# Mutating a minibinder against dimethyladenosine transferase

The target was dimethyladenosine transferase from Actinomycetota.

Target sequence: MADDVTVELTADRVSATTVVDADPSAVFDFLRRPANHAVISGDHTVRGAIKGPELLAPGSRFGMEMRIKLPYRVTSRVVEFEPDRLIAWCHFFGHRWRWELEPAGPGRTSVRETFDLGTAKIPAALRVIGLPQGHRGNVAKSVRNVANHFRA

Starting binder: SSDARMDKRHAKIVVEYLIARSKSPDVAARLRQAGRNIKNARTDAELDARMADLDKLVADNMGYFVAEQ

Co-folded model of the target and the binder:
Amino acid sequence: MADDVTVELTADRVSATTVVDADPSAVFDFLRRPANHAVISGDHTVRGAIKGPELLAPGSRFGMEMRIKLPYRVTSRVVEFEPDRLIAWCHFFGHRWRWELEPAGPGRTSVRETFDLGTAKIPAALRVIGLPQGHRGNVAKSVRNVANHFRA
Amino acid sequence: SSDARMDKRHAKIVVEYLIARSKSPDVAARLRQAGRNIKNARTDAELDARMADLDKLVADNMGYFVAEQ
């Protein structure tokens, strides 16, 4: 169950994979609703209105206001979209958060989240400030949170 | 464009972090110039090229940076 999260690391990517107790369409519909992203991240530093459409589509922009030490706005754009199989959005500088879904039997989906630095405009700079190293735990936590959401 | 303005804003923040982590006054000075070049870009193409120049500077000088704690 939670012990089945697999983490993979390459030069430009960190991924986590788990099995979720829902069909691919249900998982995809969950991921494409920005209102659900607070559940996925588990990060309570995000406070503020969700901006953007209720349902993400190709090219959708969405975001939240953050209040850590300074006011900060995070805006994302959907850049990969295949119904029930793939959704990805990019942050500033073009690095991507990608979700990939494969059927894993009736009522089950293999879900992989990837932080992809290879699409970034300034990957070496982002490596120096620690983004890839800091996201290994985040991707594992995110897929676990999705699995927990669907656990009966 | 609004994407270009946001890229400039975030690039300024990244450059400041890079300077703070640099072990070399020469690399820090070149980082400041790269930041100015990004700020002064007049087209999206110029901005992208100057951001690539910044990243190449960092890639070529990885040994002069301290790890973030």
């Amino acid at each position: 169950m939670a012990d089945d999260v697999t983490v993979e690391l390459t030069a430009d990517r960190v991924s986590a994979t788990t099995v979720v107790d829902a069909d691919p369409s249900a998982v995809f519909d969950f991921l494409r609703r920005p209102a659900n992203h607070a559940v996925i991240s588990g990060d309570h530093t995000v406070r503020g209105a969700i901006k953007g459409p209720e349902l993400l589509a190709p090219g959708s922009r969405f975001g939240m206001e953050m209040r850590i030490k300074l006011p900060y706005r995070v805006t994302s754009r959907v850049v990969e979209f295949e119904p029930d199989r793939l959704i990805a959005w990019c942050h500033f500088f073009g690095h991507r958060w990608r979700w990939e879904l494969e059927p894993a039997g009736p009522g089950r989906t293999s879900v992989r989240e990837t932080f992809d630095l290879g699409t970034a405009k300034i990957p070496a700079a982002l490596r120096v400030i620690g983004l890839p190293q800091g996201h290994r735990g985040n991707v594992a936590k995110s897929v676990r949170n999705v699995a927990n959401h669907f656990r009966a | 464009s609004s994407d270009a303005r946001m890229d400039k804003r975030h690039a300024k923040i990244v450059v400041e972090y890079l300077i703070a982590r640099s072990k070399s006054p020469d690399v820090a000075a070149r980082l400041r110039q790269a930041g100015r070049n990004i700020k002064n870009a007049r087209t999206d193409a110029e901005l992208d090229a100057r951001m690539a120049d910044l990243d190449k500077l960092v890639a070529d000088n990885m040994g002069y940076f301290v790890a973030e704690q």

Every structure and binding outcome here was predicted computationally, and none was measured.

## 1. p.Leu18Trp + p.Met51Thr

By prediction, p.Leu18Trp + p.Met51Thr probably left the binder holding the target far less tightly than the starting design, the first baseline. Leu18, in binder helix 1, had rested against target Ala125 and Val128, while Met51, in helix 3, had met target Phe93, Lys121 and Ile122. The candidate could not be placed reliably. Crowding by tryptophan or threonine's shorter reach may have been responsible, but their effects could not be separated.

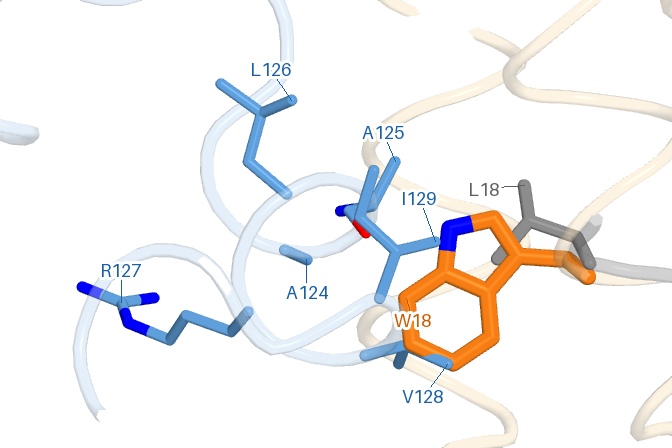
The p.Leu18Trp mutation is overlaid on the baseline pose, with the old side chain gray, the new one orange, and target residues including Ala125 and Val128 blue. Each close-up shows one of several predicted models, with close polar atoms joined by dashes; a bond that most other predictions lack is treated as absent in the text.

## 2. p.His10Tyr + p.Asp55Leu

In a word, the prediction for p.His10Tyr + p.Asp55Leu was worse, and by a wide margin. His10 in binder helix 1 had leaned on target Phe92 and Phe93. Asp55 in helix 3 had hydrogen-bonded to the backbone of target Ala124 and Ala125, which a leucine side chain cannot do. That loss was a plausible cause, though no dependable pose emerged to confirm it.

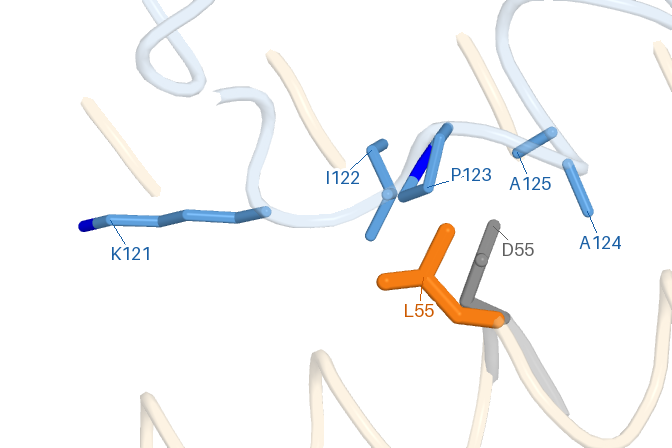
The p.Asp55Leu mutation is overlaid on the baseline pose beside target Ile122, Pro123, Ala124 and Ala125.

## 3. p.Arg21His + p.Met51Ile

In the computational screen, p.Arg21His + p.Met51Ile was predicted to leave binding about unchanged. Arg21 in binder helix 1 had only grazed target Val128, and histidine found no lasting partner. Ile51 kept just a faint contact with target Ile122. The pose shifted, breaking the salt bridges to target Lys121 but bringing binder Met6 against target Phe92, Phe93 and Ile122. Gains and losses may have cancelled, and the baseline stayed.

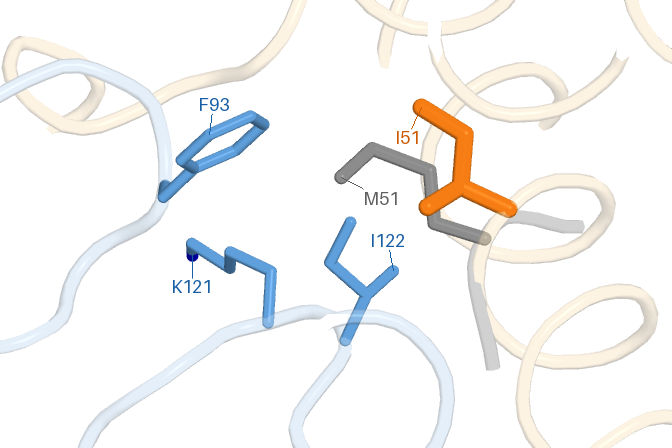
The p.Met51Ile mutation appears with target Phe93, Lys121 and Ile122.

## 4. p.Met51Gly + p.Asp55Arg

The computed verdict on p.Met51Gly + p.Asp55Arg was that it seemed to hurt binding. Glycine removed methionine's nonpolar side chain, while arginine put a long, positive group where aspartate had accepted hydrogen bonds from the target backbone. Without a trustworthy pose, either explanation remained an inference.

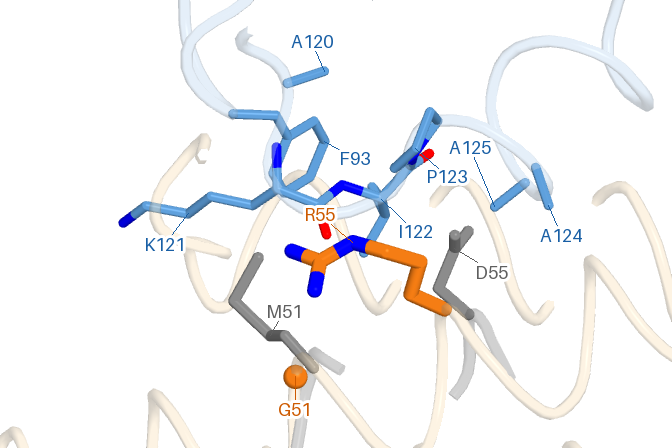
The p.Met51Gly + p.Asp55Arg pair is overlaid on the baseline pose near target Phe93, Lys121, Ile122 and Ala124.

## 5. p.Phe65Trp

What p.Phe65Trp did to predicted binding was strengthen it. At this binder loop position, both rings lay against target Val128. Elsewhere, binder Arg9 gained contact with target Tyr72, and binder Leu18 lost contact with target Ala125. The larger ring may have adjusted how the binder sat, although its own contacts did not explain the gain. This candidate became the baseline.

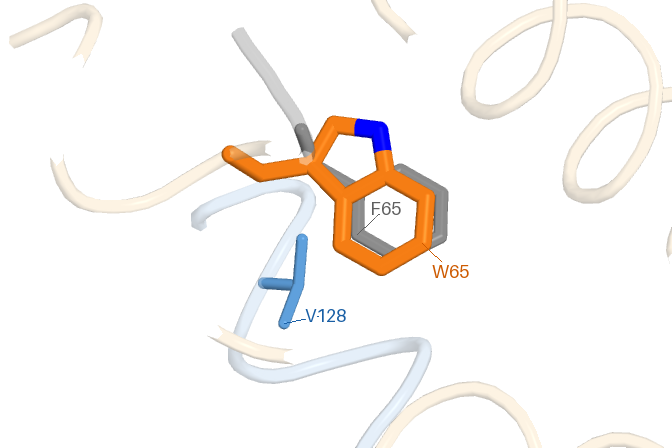
The p.Phe65Trp mutation appears beside target Val128.

## 6. p.Val58Leu

As modelled, p.Val58Leu probably left the binder attached far less tightly. Val58 in binder helix 3 had fitted against target Ala124, Ala125 and Val128, and the leucine candidate had no reliable placement. Leucine is also nonpolar, but is one carbon larger and branches differently, suggesting that this site had little spare room.

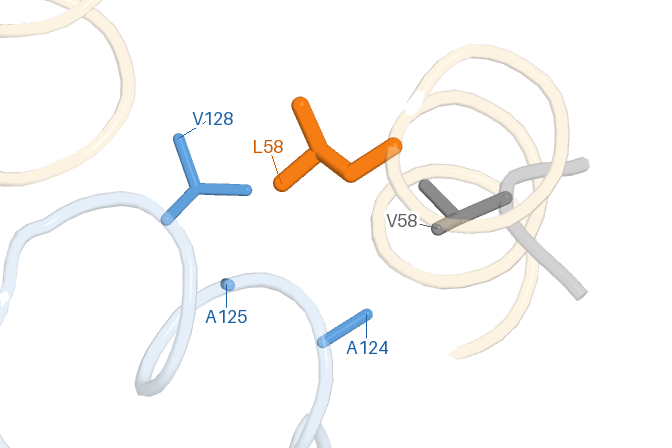
The p.Val58Leu mutation is shown with target Ala124, Ala125 and Val128.

## 7. p.Met6Arg + p.Met62Phe

The one-word summary of p.Met6Arg + p.Met62Phe was worse, as computed. Met6 in binder helix 1 had touched target Tyr72 and Val74, whereas arginine met target Phe92. Binder Arg9 and His10 also lost their hold on Tyr72. In the binder loop, Phe62 kept methionine's contact with target Val128. The retreat from Tyr72 offered a likely explanation, though neither mutation was tested alone.

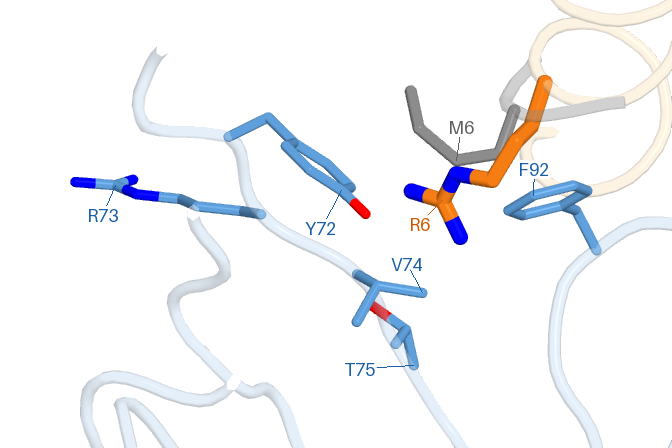
The p.Met6Arg mutation appears with target Tyr72, Val74 and Phe92.

## 8. p.Asp55Gly

The screen predicted that p.Asp55Gly would weaken binding greatly. Binder Asp55 had nestled against target Ile122, Pro123 and Ala124 while hydrogen-bonding to the backbone at the start of a target helix. Exposed amide groups at such helix ends suit a negative carboxylate. Although the candidate gave no credible pose, this lone mutation showed that Asp55 mattered, probably as a helix cap.

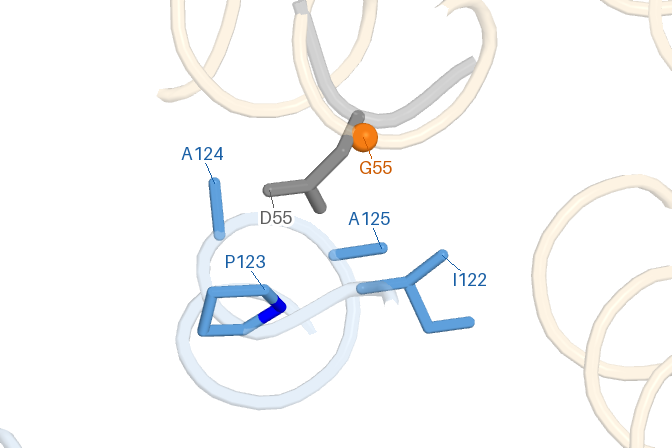
The p.Asp55Gly mutation is overlaid on the baseline pose beside target Ile122 through Ala125.

## 9. p.Met51Ala

The note on p.Met51Ala was that it seemed to hurt predicted binding. Methionine had reached target Phe93, Lys121 and Ile122, but alanine merely brushed Ile122. Target Tyr72 also lost its contact with binder Arg9 and its hydrogen bond with binder His10. Shortening this side chain alone presumably left a gap in the interface.

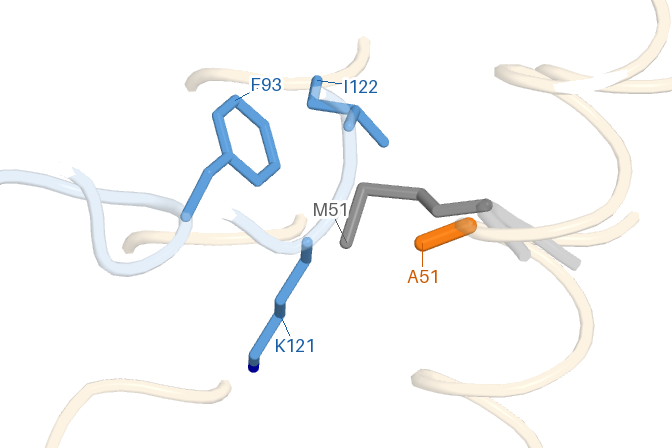
The p.Met51Ala mutation is drawn with target Phe93, Lys121 and Ile122.

## 10. p.His10Gly

What p.His10Gly did to modelled binding was weaken it. Binder His10 had sat among target Tyr72, Phe92 and Phe93, with a hydrogen bond to Tyr72. Glycine scarcely reached Phe93, and binder Arg9 lost Tyr72 too. This aromatic patch seemed to favor a ring, and glycine may also have loosened the binder helix.

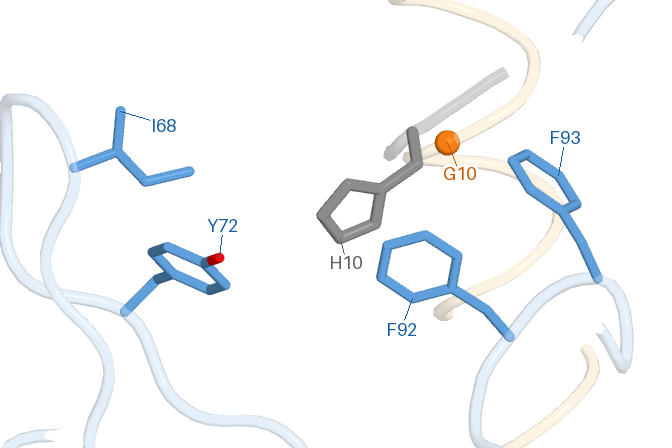
The p.His10Gly mutation appears among target Tyr72, Phe92 and Phe93.

## 11. p.Asp3Glu + p.Val14Tyr

By prediction, p.Asp3Glu + p.Val14Tyr probably left the binder with a far looser grip. In binder helix 1, Asp3 had formed a salt bridge with target Arg61, and Val14 had touched target Phe93 and Ile129. Glutamate preserved the charge, making tyrosine's bulk the likelier problem, but a paired change with no dependable pose could not settle that.

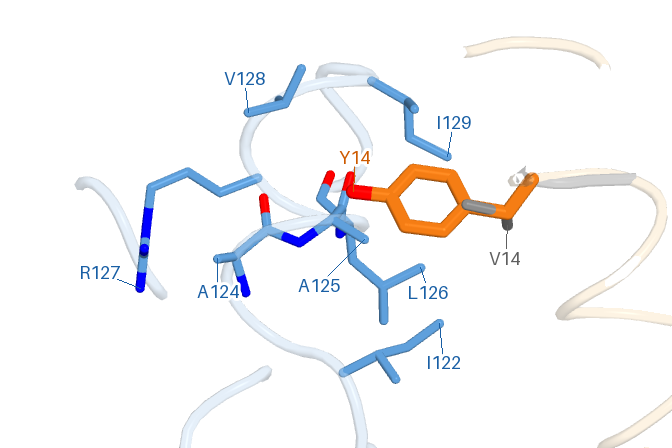
The p.Val14Tyr mutation is overlaid on the baseline pose near target Ile122, Ala125 and Ile129.

## 12. p.Met6Glu + p.Met51Leu

In a word, p.Met6Glu + p.Met51Leu was predicted to be neutral. Binder Glu6 gave up target Tyr72, kept Val74 and hydrogen-bonded to Thr75, including its backbone. Binder Leu51 retained target Phe93 and Ile122 but not Lys121. The new polar bonds may have offset the lost packing. Neither mutation was carried forward.

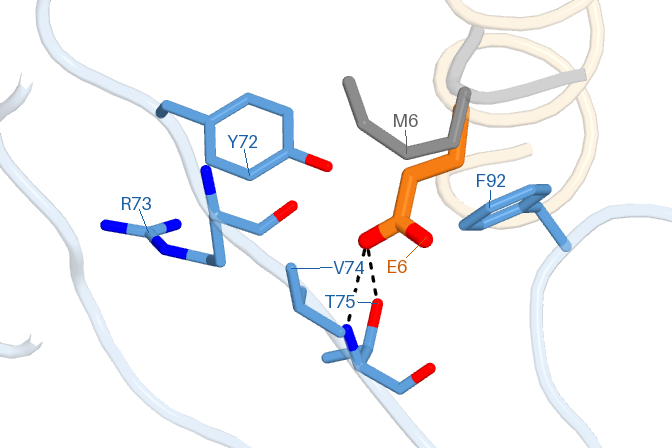
The p.Met6Glu mutation is shown with target Tyr72, Val74 and Thr75.

## 13. p.Asp7Glu + p.Leu18Asp

In the screen, p.Asp7Glu + p.Leu18Asp was predicted to weaken binding severely. Asp7 in binder helix 1 had touched target Phe93, hydrogen-bonded to its backbone and formed a salt bridge with target Lys121. Binder Leu18 had covered target Val128 and Ile129. Burying a charge against those nonpolar residues would be costly, and glutamate's extra length might have disturbed the polar contacts, but the pose was too uncertain to tell.

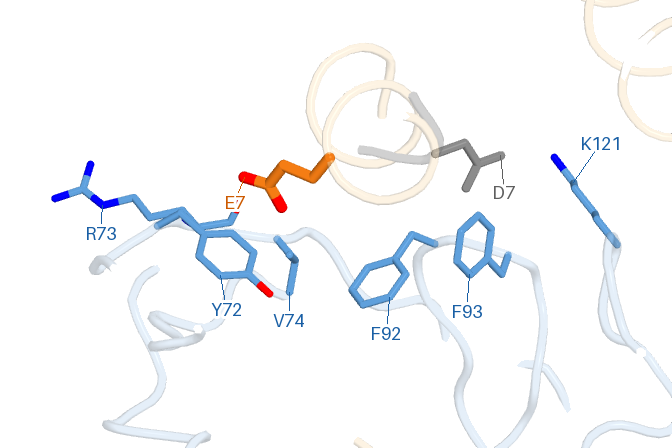
The p.Asp7Glu mutation is overlaid on the baseline pose near target Phe92, Phe93 and Lys121.

## 14. p.Asp7Phe + p.Met51Gly

The computed verdict on p.Asp7Phe + p.Met51Gly was that it seemed to help binding. Binder Phe7 exchanged aspartate's polar bonds for packing against target Phe92, Phe93 and Lys121. Gly51 only skimmed target Ile122, and binder His10 lost its hydrogen bond to target Tyr72.

Since shortening position 51 alone had been unfavorable, context evidently mattered. Both positions bordered target Phe93 and Lys121, so the new ring may have used space vacated by methionine. Neither mutation was tested alone, and both entered the baseline.

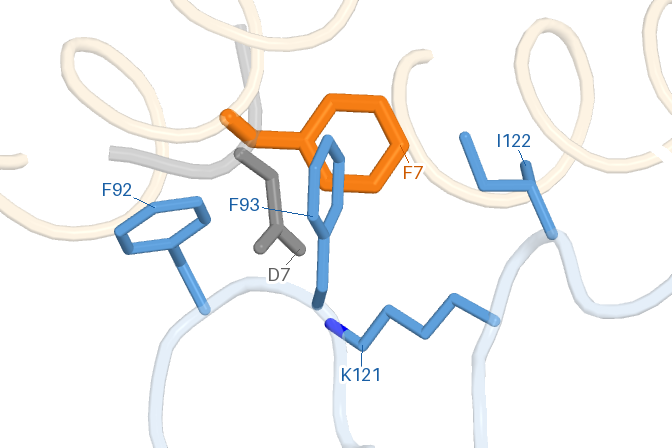
The p.Asp7Phe mutation appears with target Phe92, Phe93, Lys121 and Ile122.

## 15. p.Tyr17Lys + p.Trp65Phe

What p.Tyr17Lys + p.Trp65Phe did to expected binding was strengthen it. Lys17 in binder helix 1 kept tyrosine's contact with target Ile129, presumably through its hydrocarbon stem, and the restored Phe65 still met target Val128. Binder Leu18 regained target Ala125, and binder Arg21 reached target Ile129, suggesting a closer fit along the target helix. Credit belonged to the pair, which was carried forward.

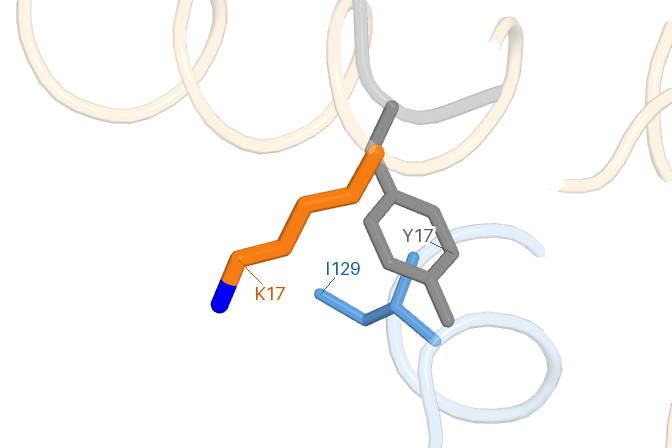
The p.Tyr17Lys mutation is drawn beside target Ile129.

## 16. p.Ser2Glu + p.Met6Glu

As modelled, p.Ser2Glu + p.Met6Glu probably left the binder holding less tightly. Ser2 in binder helix 1 had lacked a stable partner, and glutamate made only glancing contact with target Arg73 and Thr75. Binder Glu6 kept target Phe92 but lost Tyr72. Unlike in candidate 12, it formed no hydrogen bonds to Thr75, perhaps leaving that loss uncompensated.

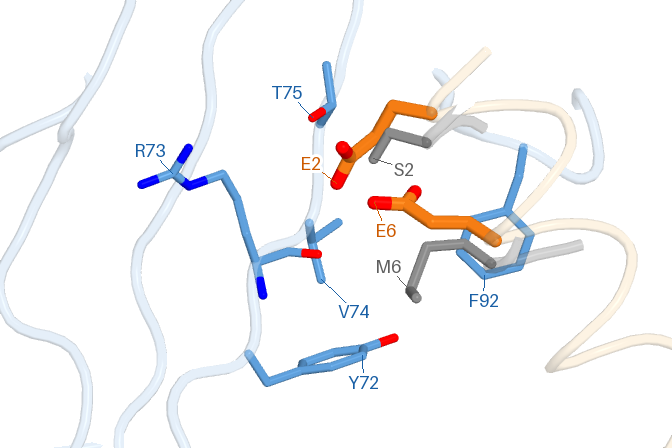
The p.Ser2Glu + p.Met6Glu pair appears with target Tyr72, Arg73, Thr75 and Phe92.

## 17. p.Ala67Ile

The word for the predicted effect of p.Ala67Ile was neutral. Neither side chain at this binder loop position engaged the target consistently, so the added bulk apparently had nothing to cover. The baseline stayed.

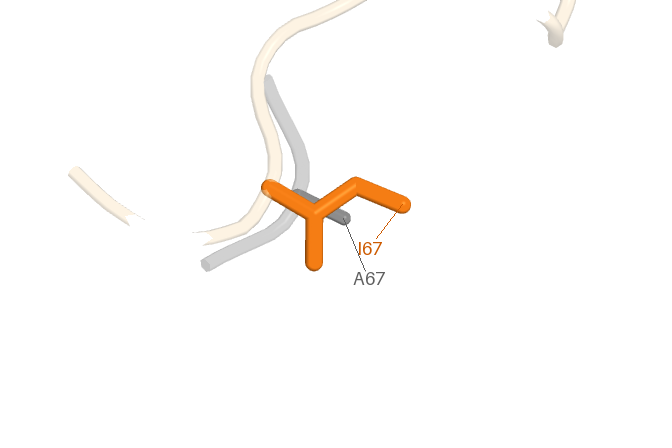
The p.Ala67Ile mutation is shown with no target residue near enough to draw.

## What the predictions favored

The best design was candidate 15: SSDARMFKRHAKIVVEKLIARSKSPDVAARLRQAGRNIKNARTDAELDARGADLDKLVADNMGYFVAEQ

It carried p.Asp7Phe + p.Tyr17Lys + p.Met51Gly, had a confidently modelled interface and was predicted to bind far better than the start.

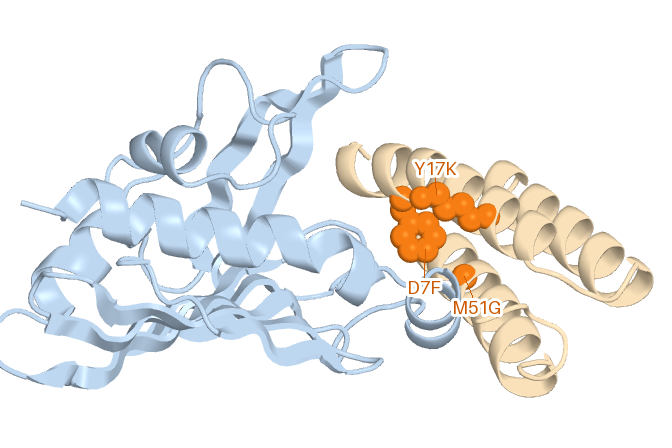
The final complex shows the target in pale blue, the binder in pale orange and side chains differing from the start as orange spheres.

Against target Tyr72, Phe92 and Phe93, the predictions favored nonpolar or ring-bearing binder side chains: Met6, Phe7, His10 and a compact Val14. Along the target helix containing Ala125, Val128 and Ile129, they favored nonpolar Leu18, Val58, Met62 and Phe65, flanked by long Lys17 and Arg21. Binder Asp55 supplied the apparent helix cap, and Asp48 paired with target Lys121.

The clearest changes to avoid were removing the side chain of Asp55 or His10 and enlarging Val58. Paired mutations also cautioned against bulk at binder position 14, and bulk or charge at 18. A tiny residue at 51 was favored only alongside Phe7, so those positions were best chosen together.